Interviewer: What kind of surface does the binder cover?

Designer: A largely hydrophobic patch of strands and loops on a DUF3108 domain-containing protein, with some arginines among them. The minibinder lays three helices against it. All structures and outcomes here are model predictions, and experiments might show something different.

Interviewer: The target sequence is: MTTLDELWNSTSPGAKTFSDAAATLDEPVRAYFVRTFSPGAVLPRAARLRMHGEIKLNRWLPFEAEQVIHLDRGMVWKAKVRMGRMRISGWDRVIGGRGDMVWKLFGLVPMLKSSGPNVDRSAIGRYHAESIWLPTRLLERAEWLRSSQQGSLEVSLSDWGQTTTLHLTTNQTGDLVSVASNRWGNPQGKEYAEHPFGAWIEESRAFEGITIPTKVRVGWFFGSPQFETDGEFFRAEVTSAIFK

The starting binder, our first reference, is: DDDDDDDDDDDEELAAFLDFLLNILYYHANAQPFDSEEEKEKYMKEQLRDIHKELKKALKENENDEEFKEKREDIKEFLELLEKFMKEYFKEIE

A model of the two together, with the target as the first chain:
């Protein structure tokens, strides 16, 4: 089982710079990347993030988490959730197209383990959307489909035989405001299906010359009133990021 | 509300934690193709029994671990509530 530290430590540092990659991009896609990467930035092959916020399990609970996102291999998200003095910890990951999620009471006793084809498919969709935190993926692993001067961008990511189309929205100054996709899941506890999924991006910050979202609201039913009432399940602030 | 604890706040936290556990288990159970509510309830009882056994095992096996020692009382209190719930609603523990 690939751990967060193993994924990070096994990643070779990037060597290619943004300047070399930018020459072939058309507007407005080029503008997004010029805003994302400082001049001369080395394109990272992995991101390592620390974040805190609230996650909705049966109710909103405070959490702290660390995450590694790898350019090609997947991601590992590891969290501690507090309910007063009670503790729940675990992980959610996808490695090589295989997803799994484990939550443990007191860090000791598993209370939930999820895996299998439905979990794989849902986790790959998450990995694709989280490319906004490792923008090298959007630059070098994606196919840009459609863009408009009004800040609507469409990009396709394919990994392990699964393709996700992401819809990115920017504001008038070029700041990323949202990411949306259809994602395999069962947000109402029924059978798995494709559902609207996405995030509002409330803030972004530069870390090591790379601008990424730092305050996000994430959920199901994105683009409808149900996002606000039922779908939102994750509110996070990224407090640190390092890249390799 | 001060350092001289009121047991009501601790009971509310423990009850909320049990409710959280039950909701997670019901969510997972509802994703299973059970033929009846009786089969789903049997599944729930088995999951709670397994968690109860593993927590008791953890208390015994980790009695000398410094980090576990700090959480020992919390685990014991949760186990007492879990045992009461299982006895009253599923009749699993005497």
């Amino acid at each position: 089982m690939t751990t967060l530290d193993e994924l990070w430590n096994s990643t070779s540092p990037g060597a290619k710079t943004f300047s070399d990659a930018a020459a072939t991009l058309d507007e407005p896609v080029r503008a997004y990347f010029v805003r994302t990467f400082s001049p001369g930035a080395v394109l990272p092959r992995a991101a390592r993030l620390r974040m805190h916020g609230e996650i909705k399990l049966n109710r909103w609970l405070p959490f702290e988490a660390e995450q590694v996102i790898h350019l090609d291999r997947g991601m590992v998200w590891k969290a501690k959730v507090r309910m007063g003095r009670m503790r729940i910890s675990g992980w959610d990951r996808v490695i090589g197209g295989r997803g799994d999620m484990v939550w443990k009471l007191f860090g000791l006793v598993p209370m939930l383990k999820s895996s299998g084809p439905n979990v794989d498919r849902s986790a790959i969709g998450r990995y694709h959307a989280e490319s906004i935190w490792l923008p090298t993926r959007l630059l070098e692993r994606a196919e840009w489909l459609r863009s408009s001067q009004q800040g609507s961008l469409e990009v396709s990511l394919s990994d392990w035989g699964q393709t996700t189309t992401l819809h990115l929205t920017t504001n008038q100054t070029g700041d990323l405001v949202s990411v949306a996709s259809n994602r395999w899941g069962n947000p109402q506890g029924k059978e798995y299906a494709e559902h609207p999924f996405g995030a509002w991006i409330e803030e972004s910050r530069a870390f090591e010359g790379i601008t990424i979202p730092t305050k996000v609201r994430v959920g199901w039913f994105f683009g409808s009133p149900q996002f606000e009432t039922d779908g939102e399940f994750f509110r996070a602030e990224v407090t640190s990021a390092i890249f390799k | 509300d001060d350092d001289d604890d009121d047991d009501d706040d601790d009971d509310e936290e423990l009850a909320a934690f049990l409710d959280f556990l039950l909701n997670i288990l019901y969510y997972h159970a509802n994703a299973q193709p059970f033929d009846s509510e009786e089969e789903k309830e049997k599944y729930m009882k088995e999951q709670l029994r397994d968690i109860h056994k593993e927590l008791k095992k953890a208390l015994k096996e980790n009695e000398n671990d410094e980090e576990f020692k700090e959480k020992r009382e919390d685990i014991k209190e949760f186990l007492e509530l879990l045992e009461k719930f299982m006895k009253e609603y599923f009749k699993e523990i005497e």

With L14V, Y27K, H28T and D74I, is the binder predicted to become less sticky?

Designer: No, about equally sticky in the model, so the reference stays. I74 trades a salt bridge to target R85 for packing against target F106. The smaller V14 lets go of target M86, K27 loses a backbone hydrogen bond, and the binder shifts position.

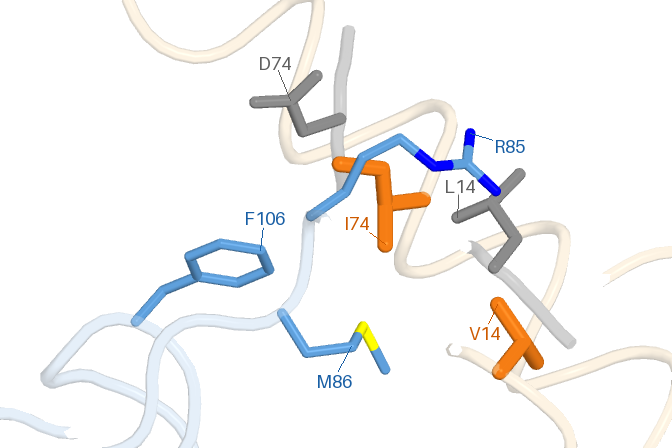
D74I and L14V beside target R85, M86 and F106, with old side chains gray, new ones orange and target residues blue. The close-ups each come from a single predicted structure, whose polar contacts are dashed; the text follows the consensus of the predictions, so the two can differ.

Interviewer: Would one expect the F20A, L55I, I75L and F78L mutant to bind less well?

Designer: No, comparable binding is expected. Binder F20 spans target L57, N58, L61, M83, I88 and M111, while alanine keeps only N58. Binder F17 and I24 pick up target M111 and L57, which may compensate.

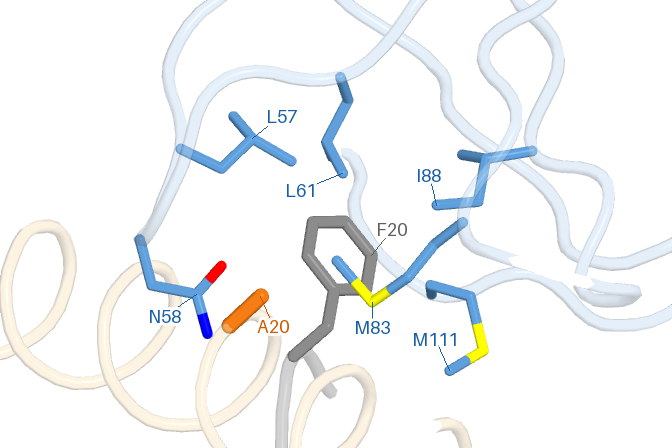
F20A with target L57, N58, M83 and I88.

Interviewer: Do L14F, L55M, I75A and E77I leave predicted affinity intact?

Designer: Yes, it is essentially intact in the model. I77 gives up a salt bridge to target R85, while the larger F14 reaches that arginine and the flexible M55 adds target L105.

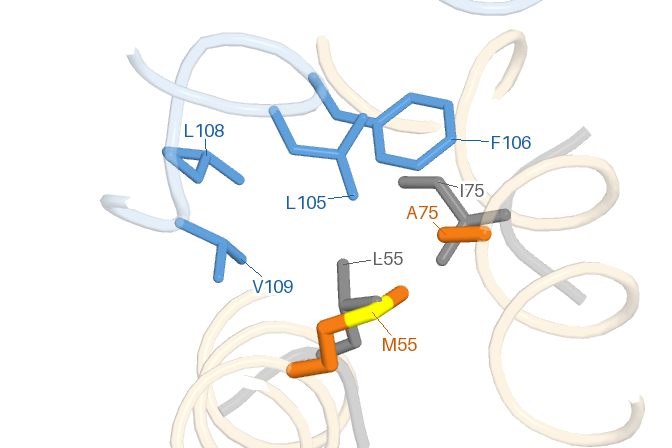
L55M and I75A near target L105, F106 and V109.

Interviewer: With A16V, N30H, D74G and I75M, does modelled stickiness fall?

Designer: Yes, this mutant is predicted to be less sticky. G74 loses both the salt bridge to target R85 and the packing on target R85 and M86, although M75 still meets target F106. Glycine may also loosen the third helix, but its effect isn't isolated.

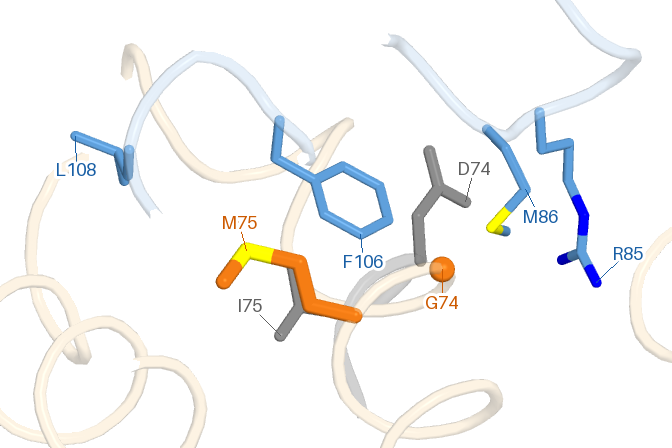
D74G and I75M beside target R85, M86 and F106.

Interviewer: Would D10E, E54R and E77I be expected to give weaker binding?

Designer: No, similar binding is predicted. E10 preserves a salt bridge to target R85 as I77 drops another. Binder position 54 rests against target V109 with either charge, suggesting that the contact uses the side chain's carbon stem.

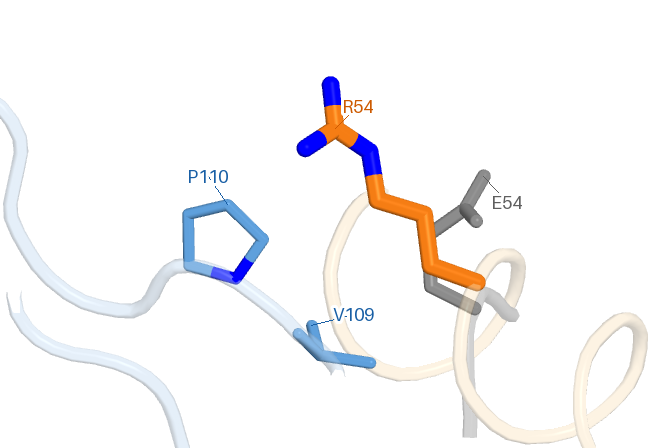
E54R next to target V109 and P110.

Interviewer: Does computed affinity survive Q32K, L55I and D74I?

Designer: Yes, it is predicted to hold. The branched I55 keeps target V109 but loses target F106, which I74 now reaches at the cost of its salt bridge. Binder position 32 stays off the interface.

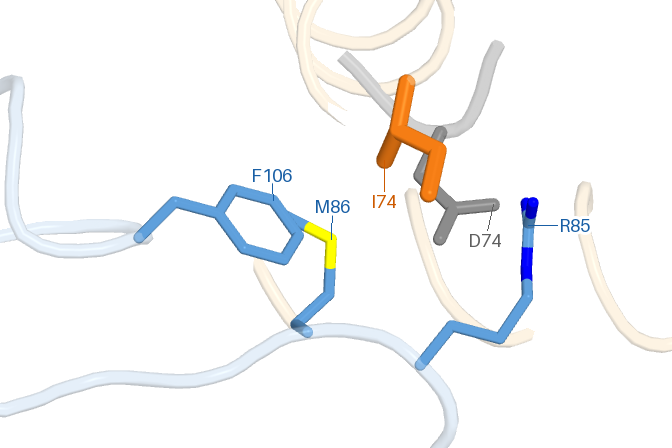
D74I with target R85, M86 and F106.

Interviewer: Is the E13S, L21A, L25A and F78V mutant predicted to be less sticky?

Designer: Yes, less sticky in the model. S13 replaces a salt bridge to target R85 with a backbone hydrogen bond, A21 only grazes target M111, and V78 moves from target F106 to M86. The binder shifts, and its F17 loses much of its original packing. Shrinking several hydrophobic side chains together plausibly removes support.

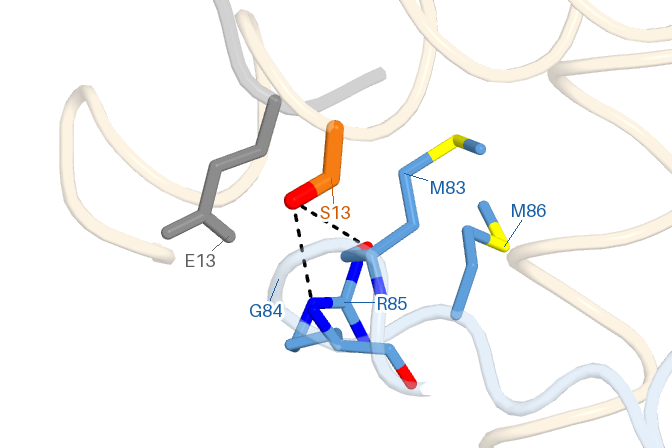
E13S near target M83, G84 and R85.

Interviewer: Should we expect D19E, L55I and D74I to weaken binding?

Designer: No, much the same binding is expected. Again I74 gains target F106 as I55 leaves it, and E19 makes no lasting contact. The salt bridge from binder D74 looks dispensable here when packing replaces it.

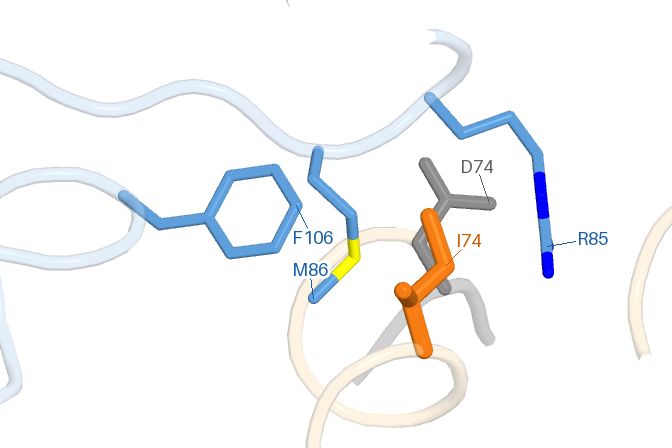
D74I alongside target R85, M86 and F106.

Interviewer: Do D19E, N30G and E77R preserve predicted affinity?

Designer: Yes, modelled affinity is about the same. The longer E19 forms a salt bridge with target R59, while the charge reversal at binder position 77 removes one with target R85. These may offset each other, or both may matter little.

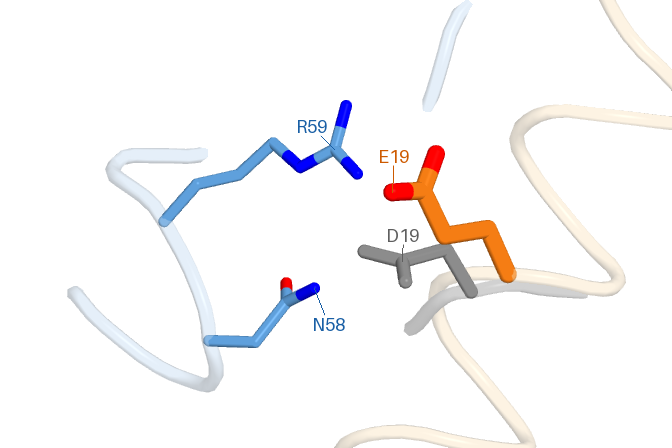
D19E beside target N58 and R59.

Interviewer: With E13D, F20Y, A31K and F78V, does the modelled binder become less sticky?

Designer: Yes, less sticky is the prediction. The shorter D13 loses target R85, Y20 keeps only target M83, and the binder sits differently. Since alanine is tolerated at position 20, lost packing alone seems an insufficient explanation. The added hydroxyl may fit poorly, or V78 leaving target F106 may contribute.

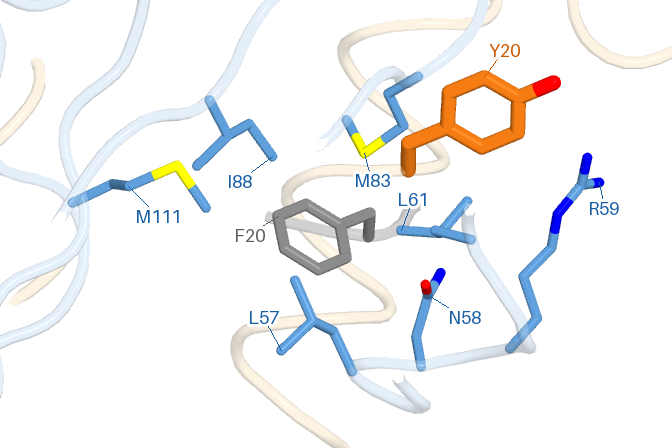
F20Y among target L57, N58, M83 and I88.

Interviewer: Would the H28Q, P33G and A58V mutant be expected to bind less well than the reference?

Designer: No, better binding is expected, and it becomes the reference. Q28 lies against target L112 as histidine does, G33 sits in a loop off the interface, and binder V58 only brushes target L108 and V109. The contacts don't explain the gain.

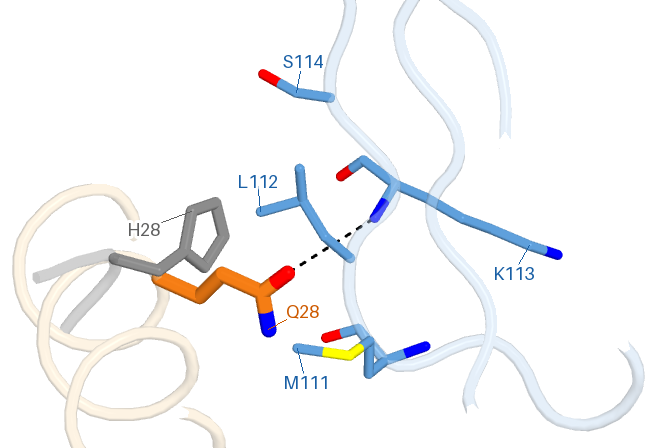
H28Q near target M111, L112 and K113.

Interviewer: On that background, do L14V, F17Y, D19S and F68L leave computed affinity intact?

Designer: Yes, it is predicted to stay level, so these edits aren't kept. Y17 retains the ring's packing on target M83, M86, I88, L105 and F106, and adds hydrogen bonds to the target backbone at R87 and F106. Meanwhile L68 loses target L108, which could mask a benefit.

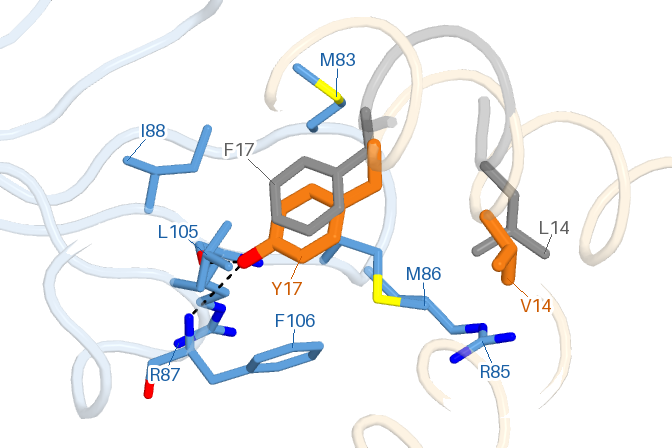
F17Y and L14V with target M86, R87, I88 and F106.

Interviewer: Are F17E, E54K, K71M and I75L predicted to make the binder less sticky?

Designer: Yes, modelled stickiness falls. E17 forms a salt bridge with target R85 but abandons target I88, L105 and F106. A carboxylate is probably a poor substitute for a ring in that greasy site. M71 also loses the lysine's hydrogen bond to the backbone of target F106.

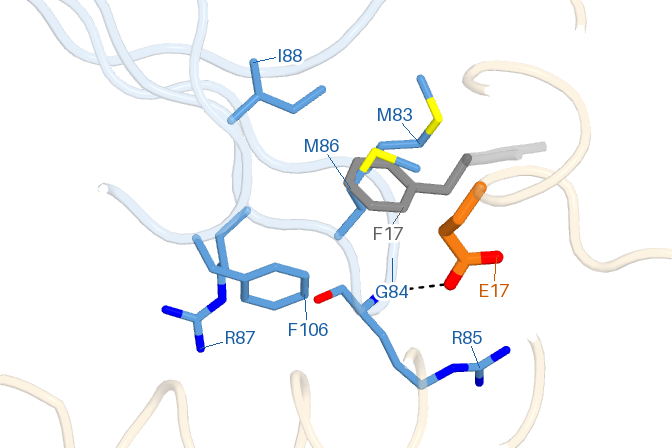
F17E beside target M83, R85, M86 and I88.

Interviewer: Is the D7L, F20V, Y26R and I75L mutant expected to bind less well?

Designer: No, comparable binding is expected. V20 keeps target L57 and M83, L75 adds target L105, and binder positions 7 and 26 remain clear of the target. Once more, position 20 accepts a smaller nonpolar side chain.

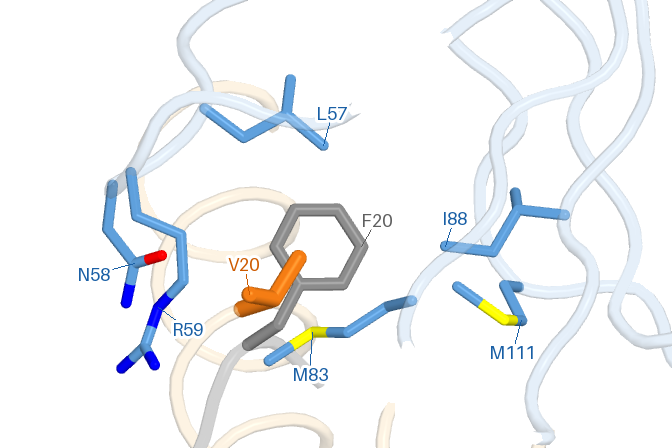
F20V with target L57, N58 and M83.

Interviewer: Do E13H, F17Y, D19E and N30I leave predicted affinity where it is?

Designer: No, predicted affinity actually increases, and this mutant becomes the reference. H13 settles against target M83 and G84, which glutamate only skims in the previous reference. Y17 again bonds to the backbone of target R87 and F106, while E19 and I30 hardly engage. F17Y also appears in a mutant with no net gain, so its value may depend on the accompanying edits.

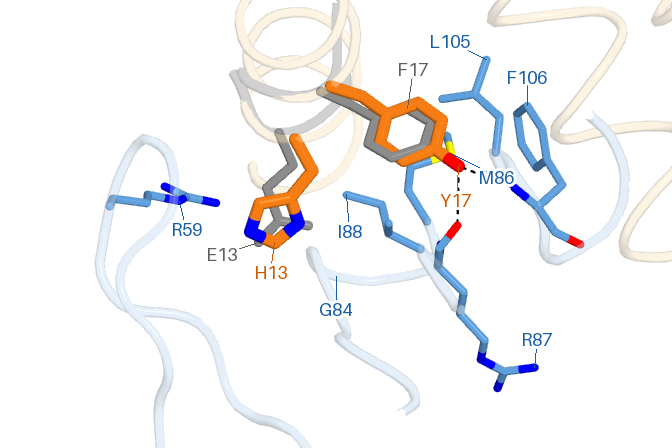
F17Y and E13H near target G84, R87 and F106.

Interviewer: With L55I, K71R and I75L, is the binder computed to be less sticky?

Designer: Yes, far less sticky in the model. R71 loses the hydrogen bond to the backbone of target F106, and I55 loses its packing on that residue, though L75 keeps it. L55I and I75L are tolerated together in an earlier mutant, so suspicion falls on K71R, but the background differs too.

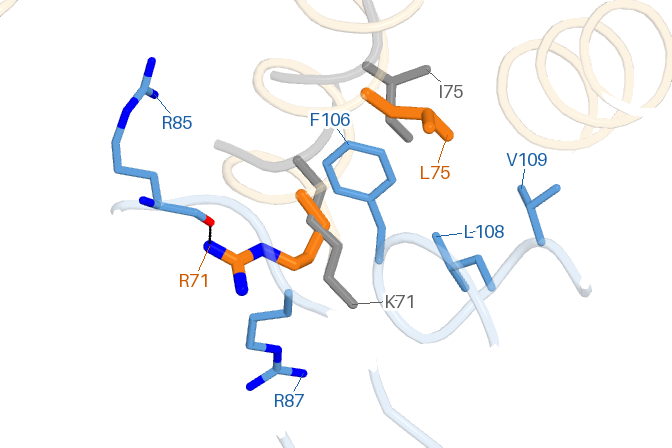
K71R and I75L beside target F106, L108 and V109.

Interviewer: Would poorer binding be expected from H13E, Q28V and D74I?

Designer: Yes, weaker binding is predicted. E13 gains a salt bridge to target R85 but leaves target M83, V28 scarcely reaches target L112, and I74 loses its salt bridge. Given the earlier tolerance of D74I, the packing lost at binder positions 13 and 28 is a plausible cause.

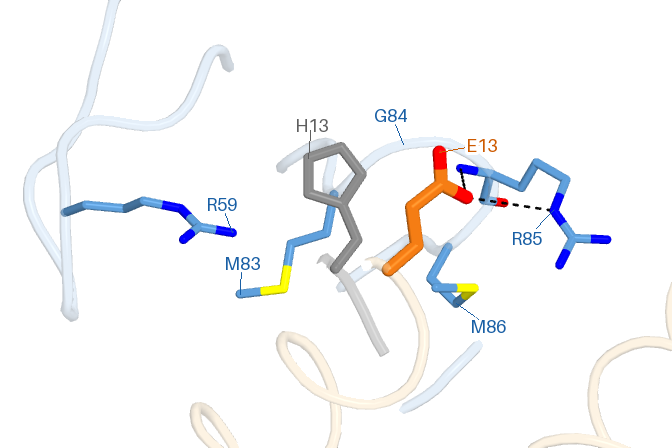
H13E with target M83, G84 and R85.

Interviewer: Does modelled affinity stay intact with Y17F, F20V and L48G?

Designer: No, modelled affinity drops. Without the hydroxyl, F17 loses its backbone hydrogen bonds, and its packing narrows to target M86, I88 and L105. V20 gives up target I88 and M111. Binder position 48 has no stable target contact, but glycine there may destabilize the second helix, so the blame can't be assigned to one edit.

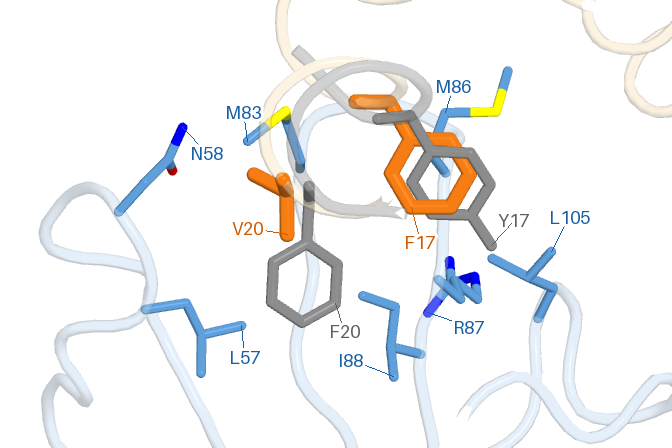
Y17F and F20V among target M83, M86, R87 and I88.

Interviewer: Which design comes out best overall?

Designer: The one carrying H28Q, P33G and A58V together with E13H, F17Y, D19E and N30I. It is predicted to bind better than the start, and its interface is modelled with confidence. Its sequence is: DDDDDDDDDDDEHLAAYLEFLLNILYYQAIAQGFDSEEEKEKYMKEQLRDIHKELKKVLKENENDEEFKEKREDIKEFLELLEKFMKEYFKEIE

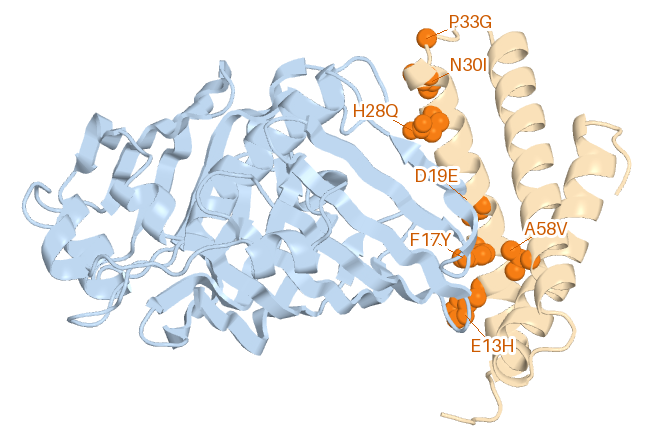
The whole final complex, with the target pale blue, the binder pale orange and side chains that differ from the start as orange spheres.

Interviewer: So what does this target want from a binder?

Designer: The predictions favor a hydrophobic face with well-placed hydrogen bonds to the target backbone. On the first helix, that means an aromatic ring at 17, preferably tyrosine, between the target's M83 to I88 stretch and its L105 and F106. They also favor histidine at 13 against target M83 and G84, leucine at 21 against target M111, and glutamine at 28 against target L112. Position 20 suits a nonpolar side chain, with latitude in size.

On the other helices, they favor lysine at 71 for the backbone of target F106, and hydrophobic residues at 51, 55, 75 and 78 around target F106 and V109. Binder D10, D74 and E77 pair with target R85, though the latter two can be replaced in some combinations.

Because the edits come in groups, the warnings are inferences. The predictions lean against a negative charge at 17, tyrosine at 20, replacing K71, glycine at helical positions 48 and 74, valine at 78, and trimming L21 and L25 together.